Biochemist: The target is a bacterial putative restriction endonuclease domain-containing protein.

Target sequence: MIRSKSRLAYYASGNLTIYYNAEQLKKRDFCGSDFFVVLDTEKRPRKSWVVWGEQGKYPDVIVEILSDSTANIDRNNKKILYQNTFRTPNYFGFDPNTLELQGFRLIDGQYQAISPNEQGYLWSEQLGLYLGIFDRKLRYFTADGQLVPTPQEAELQQRQAKEQALLEKERERQAKEKLAQKLRELGIDPDAI

Starting minibinder: MTRIRVMHMENSSPYEVITFLLQFFLEVHDGGIEPKDFRFLTVFYDDGSVDIFLDLFRPIKLR

Computed backbone of the complex, before any changes:
């Protein structure tokens, strides 16, 4: 039964506010979290992620967009929050200006840097994917190192494959007709073989 | 607040949805919109389809 989707139940969003402490509700100036994924959770819409209303669940993966200008202190504070309070297993920081990508996995309560593979990709055990840079963008790669296409790229690839198959079919038809013509010139009925 | 449907996905795997979200999140960020000025909402429907909305909390100057 391939429909056992409870393992694949998830929620993902970007800049959705995460409420992890009821006292945060007194502050109005909340920024969104970052890109995040929560695994093994109900697929339903949310206007925020309220930890105490989500059975105490925190994000399993966070991708933070880094800025070099004014946010270093805030970024270090976020890393500490993710490590010590959220205890998020996989945390990534990506700077779209410098293309720096850092990854951390939580081991015994402490973030340890993820070593890149030979292609420079960082493994996320939570997603079962590598993160890496391709064409100046942060992208996913499969466990065997293949780029995961965007929906637009996947549609284009399918269209191109269809066009190529039609071209090969036409080449095969022309080759068969050419052979049939040669056989007729020799007095052989091509349809008898 | 302005709410824009940026994608409707049918019969999509979790990886396809997560991939689109990350890519579009990066595109909004690259467009110069501050993190405090936007969010995404992921809405799941009973038929298994997914809508992704972009909420803009402030008027955004374009170009």
């Amino acid at each position: 039964m391939i429909r056992s989707k409870s393992r694949l139940a998830y929620y993902a969003s970007g800049n959705l506010t995460i409420y992890y402490n009821a006292e945060q509700l007194k502050k109005r100036d909340f920024c969104g979290s970052d890109f995040f994924v929560v695994l093994d959770t109900e697929k339903r819409p949310r206007k925020s992620w309220v930890v105490w209303g989500e059975q105490g669940k925190y994000p399993d993966v966070i991708v933070e967009i880094l800025s070099d200008s004014t946010a270093n202190i805030d970024r270090n504070n976020k890393k500490i929050l993710y490590q010590n309070t959220f205890r998020t297993p996989n945390y990534f920081g990506f700077d779209p200006n410098t293309l720096e990508l850092q990854g951390f996995r939580l081991i015994d309560g402490q973030y340890q840097a993820i070593s890149p593979n030979e292609q420079g990709y960082l493994w996320s055990e939570q997603l079962g994917l590598y993160l890496g840079i391709f064409d100046r963008k942060l992208r996913y790669f499969t466990a065997d190192g293949q780029l995961v296409p965007t929906p637009q790229e996947a549609e284009l690839q399918q269209r191109q494959a269809k066009e190529q198959a039609l071209l090969e079919k036409e080449r095969e038809r022309q080759a068969k007709e050419k052979l049939a013509q040669k056989l007729r010139e020799l007095g052989i009925d091509p349809d008898a073989i | 607040m302005t709410r824009i449907r940026v994608m409707h996905m049918e019969n999509s795997s979790p990886y396809e949805v997560i991939t689109f979200l990350l890519q579009f999140f990066l595109e909004v960020h690259d467009g110069g919109i501050e993190p405090k000025d936007f969010r995404f909402l992921t809405v799941f429907y009973d038929d298994g389809s997914v809508d992704i909305f972009l909420d803009l909390f402030r008027p955004i100057k374009l170009r």

All structures and effects on binding here are computed, not measured. What is the net effect of the binder mutation H29Y?

Structural biologist: Essentially none is predicted. On the binder's helix, Tyr29 keeps histidine's contact with target Ile65 and adds a hydrogen bond to target Ser67, without evident benefit. The starting design remains the incumbent.

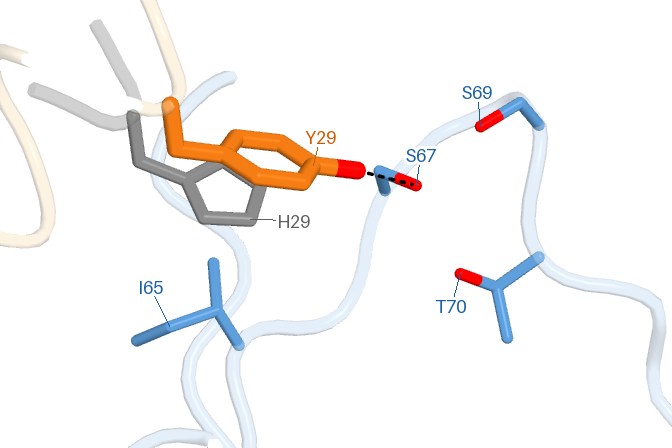
H29Y, with the old side chain gray, the new one orange, and target Ile65, Ser67, Ser69 and Thr70 blue. Throughout, dashed lines are the polar contacts of just the one model drawn; the text follows the consensus of the predictions, so the two can differ.

Biochemist: Is K36L positive, negative or null for affinity?

Structural biologist: Null, by prediction, so lysine stays. This loop position has no steady target contact, and leucine only grazes target Asn15.

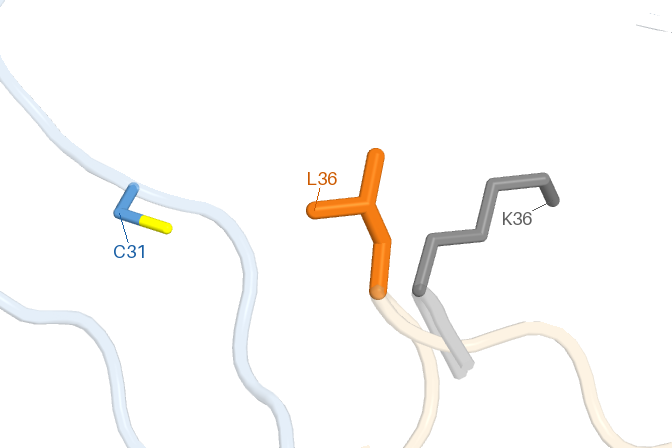
K36L beside target Cys31.

Biochemist: Does L21F/L26K raise binding?

Structural biologist: It doesn't; predicted binding is flat, and neither helix mutation is kept. Phe21 retains target Phe35 while trading Ala12 for Ser13 and Gly14. Lys26 gives up leucine's packing against target Ile65 and Phe94 and just brushes Pro96. A gain could be masking a loss, or both could be neutral.

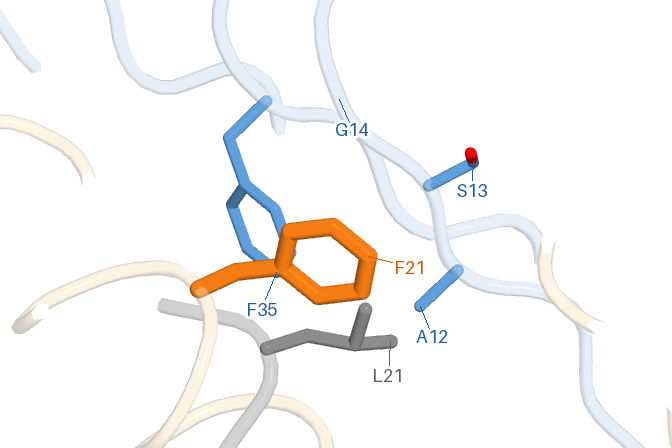
L21F with target Ala12, Ser13, Gly14 and Phe35.

Biochemist: What's P14F likely to do?

Structural biologist: It is predicted to enhance binding greatly, making this the new incumbent. Early in the helix, proline touches target Leu8 and Tyr10. Phenylalanine leaves Leu8, keeps Tyr10 and reaches target Arg7, Val37, Leu39 and Leu127. Its ring probably fills a largely hydrophobic patch that proline cannot cover.

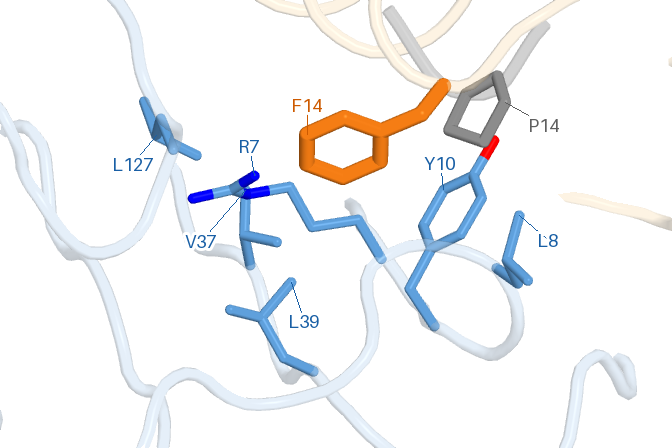
P14F among target Arg7, Leu8, Tyr10, Val37, Leu39 and Leu127.

Biochemist: With Phe14 in place, what is the net effect of I18S?

Structural biologist: A large predicted loss, so isoleucine stays. From the helix, Ile18 rests against target Leu127 and Tyr140. The variant cannot be placed reliably, but serine is plausibly too small and polar for that surface.

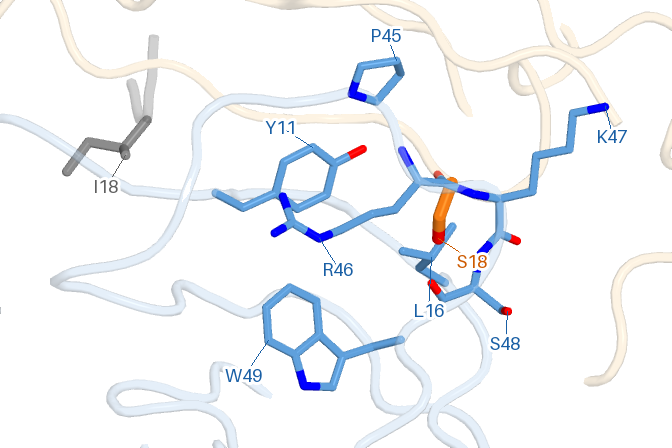
I18S overlaid on the incumbent's pose, with target residues including Tyr11, Leu16 and Trp49.

Biochemist: How would you rate V17A for affinity?

Structural biologist: Negative, as modelled, and it is dropped. Val17 on the helix packs against target Tyr10, which alanine hardly reaches, so the missing methyl groups probably matter. Binder Thr42 also loses its backbone hydrogen bond to target Tyr11.

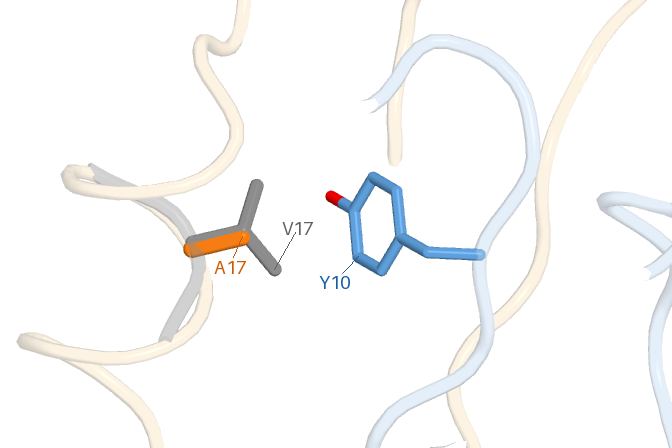
V17A beside target Tyr10.

Biochemist: Tell me whether F25R/F40I raises binding.

Structural biologist: It does in the prediction, and becomes the incumbent. On the helix, Phe25 lies against target Gly14, Asp34, Phe35 and Ile65. Arginine keeps Asp34 and Ile65, adding a salt bridge to the aspartate and a hydrogen bond to its backbone. On the binder's second strand, Ile40 preserves phenylalanine's backbone hydrogen bonds to target Ser13 and Gly14. The charge pairing is an attractive explanation, but neither mutation is tested alone.

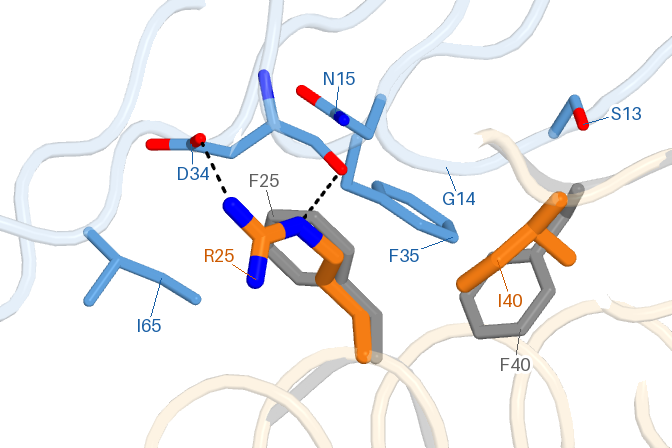
F25R/F40I with target Ser13, Gly14, Asn15, Asp34, Phe35 and Ile65.

Biochemist: What is H29T likely to do to that incumbent?

Structural biologist: Nothing much to predicted binding, so histidine stays. The shorter threonine nearly loses touch with target Ile65, suggesting that this helix contact contributes little.

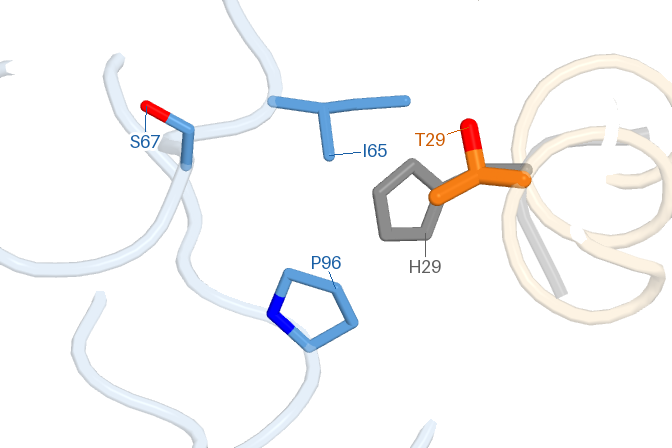
H29T near target Ile65, Ser67 and Pro96.

Biochemist: What is the net effect of R25K?

Structural biologist: No net change is predicted, and arginine is retained. Lysine loses the salt bridge to target Asp34 but hydrogen-bonds to target Asn15 and the backbones of Gly14 and Ser33. Those bonds may compensate, so that particular salt bridge appears dispensable.

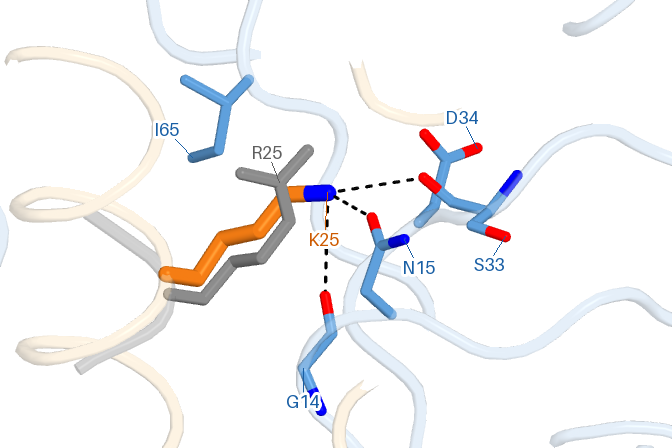
R25K with target Gly14, Asn15, Ser33, Asp34 and Ile65.

Biochemist: Rate R39E for affinity.

Structural biologist: Null, as computed, so it isn't adopted. On the second strand, Arg39 touches target Leu16 and Lys47 and bonds to the lysine's backbone, bringing two positive charges close. Glutamate keeps Leu16 and bonds to target Thr17 instead. Relief from repulsion may be offset by the lost contacts.

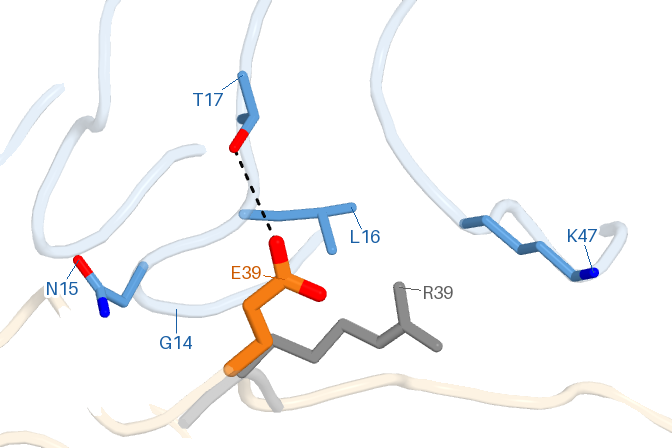
R39E with target Gly14, Asn15, Leu16, Thr17 and Lys47.

Biochemist: Does L22Y/I40N raise binding?

Structural biologist: It doesn't; predicted binding falls sharply, and the incumbent stands. Helix residue Leu22 nestles against target Phe35, Leu138 and Tyr140, while Ile40 pairs with the target strand at Gly14. Tyrosine might crowd the first site, or asparagine, a poor strand former, might unsettle the second. With no dependable pose for the variant, both remain guesses.

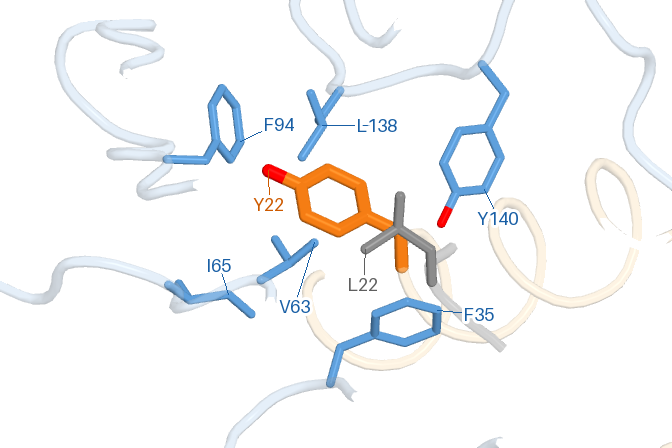
L22Y overlaid on the incumbent's pose, with target residues including Phe35, Leu138 and Tyr140.

Biochemist: What's H29I/F44K likely to do?

Structural biologist: Greatly diminish binding, the prediction says, so both are discarded. Ile29 still touches target Ile65. On the second strand, Phe44 packs against target Tyr10, Tyr11 and Lys43, whereas lysine keeps only Lys43. Since position 29 tolerates other mutations, I suspect the lost aromatic packing, though F44K isn't isolated.

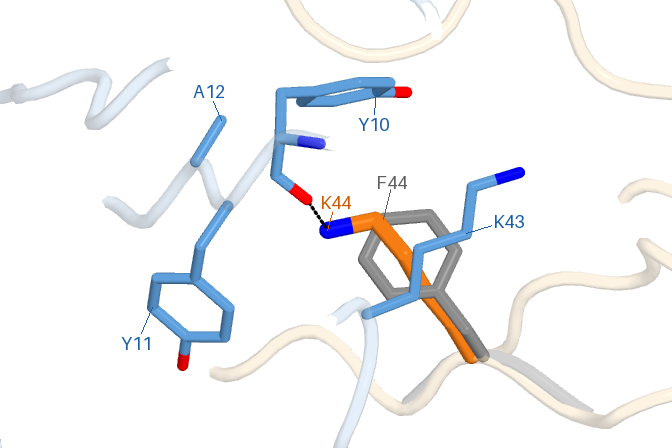
F44K with target Tyr10, Tyr11, Ala12 and Lys43.

Biochemist: What is the net result of R25K/L26Y?

Structural biologist: A large loss in predicted binding, so the incumbent holds. Lys25 again trades the salt bridge for hydrogen bonds. Tyr26 keeps leucine's contacts with target Ile65 and Phe94, adds Lys137 and Leu138, and bonds to the latter's backbone. However, binder Leu22 loses target Phe35, and binder His29 loses target Ile65. R25K alone is neutral, which implicates tyrosine, at least in this pairing. Its rigid ring may displace the helix in a way the flexible lysine tried at 26 need not.

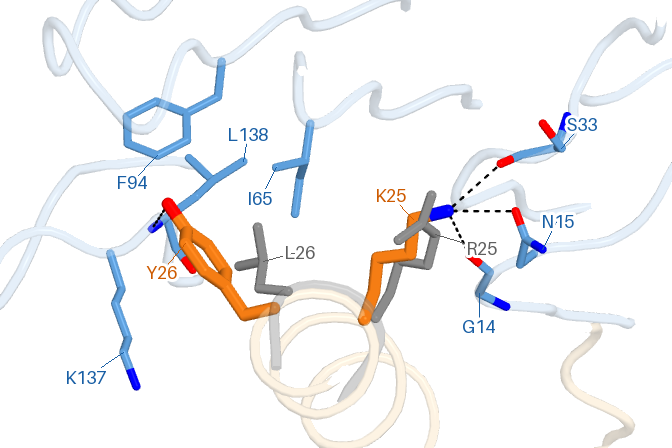
R25K/L26Y with target Gly14, Asn15, Ser33, Ile65, Phe94, Lys137 and Leu138.

Biochemist: Is S12P/I18V positive, negative or null?

Structural biologist: Null for expected affinity, and neither is carried forward. Loop position 12 makes no steady contact as serine or proline. Val18 keeps target Tyr140 and exchanges Leu127 for Phe35. Unlike serine at 18, valine seems to preserve enough hydrophobic surface.

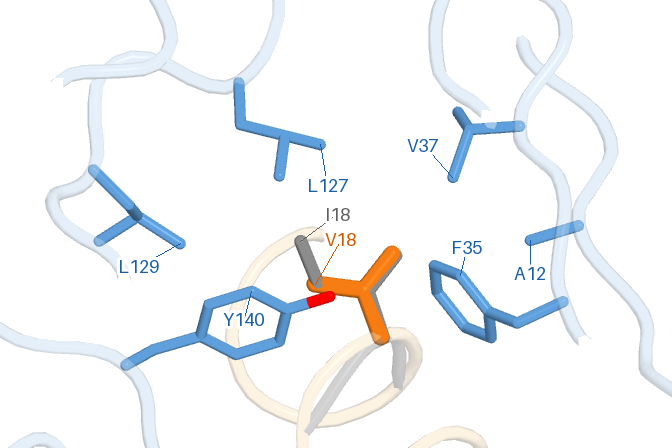
I18V among target Ala12, Phe35, Val37, Leu127, Leu129 and Tyr140.

Biochemist: Say whether L21H/R39D raises binding.

Structural biologist: It doesn't; it lowers predicted binding steeply and is set aside. In the incumbent, Leu21 lies against target Ala12, Ser13 and Phe35, and Arg39 against target Leu16 and Lys47. The variant has no trustworthy placement to compare. Histidine may be too polar where leucine and phenylalanine fit, or aspartate may suit the strand less than glutamate does.

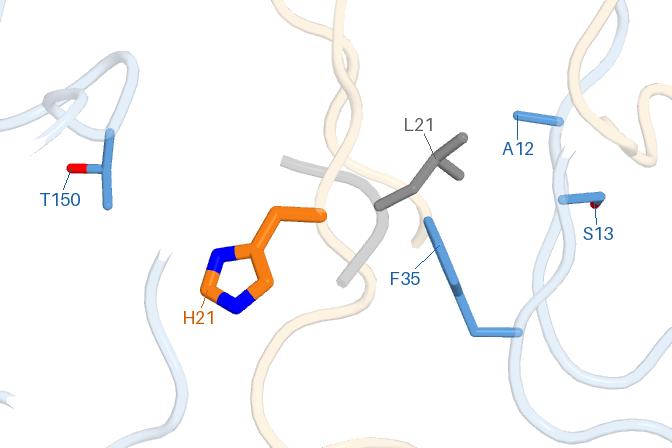
L21H overlaid on the incumbent's pose, with target Ala12, Ser13, Phe35 and Thr150.

Biochemist: What is T19I/I40S likely to do?

Structural biologist: It is expected to weaken binding severely, so the incumbent stays. Thr19 on the helix contacts target Tyr140 and Thr150, and Ile40 pairs with target Gly14, but the variant's contacts are too uncertain to read. This is another large loss involving a polar residue at 40, hinting that its side chain matters even though its hydrogen bonds use the backbone. Both cases include a second mutation, however.

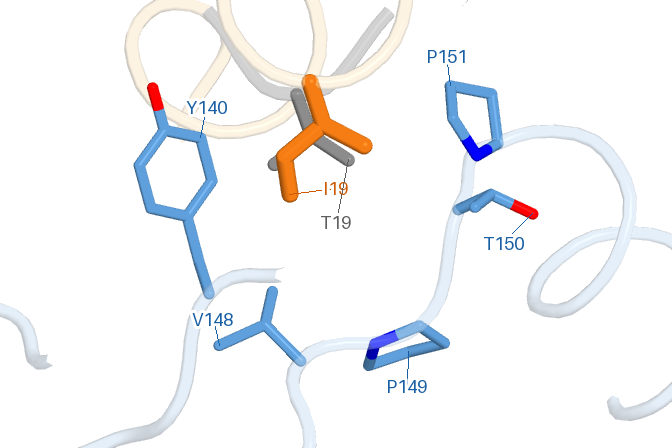
T19I with target Tyr140, Val148, Pro149, Thr150 and Pro151.

Biochemist: Which design is best overall?

Structural biologist: P14F/F25R/F40I, predicted to bind far better than the start, with a confidently modelled interface.

Its sequence: MTRIRVMHMENSSFYEVITFLLQFRLEVHDGGIEPKDFRILTVFYDDGSVDIFLDLFRPIKLR

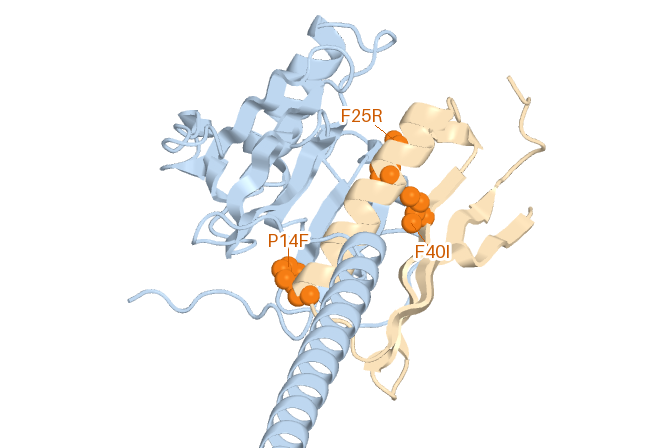
The final complex, with the target pale blue, the binder pale orange and the P14F/F25R/F40I side chains as orange spheres.

Biochemist: So what does this target want from a binder?

Structural biologist: The predictions favor a mostly hydrophobic helix beside a strand that hydrogen-bonds along target Tyr11 to Asn15. On the helix, the clearest preference is phenylalanine at 14, reaching target Val37, Leu39 and Leu127. Nonpolar residues follow: valine at 17, isoleucine or valine at 18, and leucines at 21, 22 and 26. Position 25 takes arginine or lysine, facing polar groups around target Asp34. On the strand, paired mutations suggest keeping 40 hydrophobic and 44 aromatic.

Binder positions 12, 29, 36 and 39 tolerate some change without gain. The predictions disfavor alanine at 17, serine at 18 and probably tyrosine at 26. Less certainly, they argue against tyrosine at 22 and polar residues at 21, 40 and 44.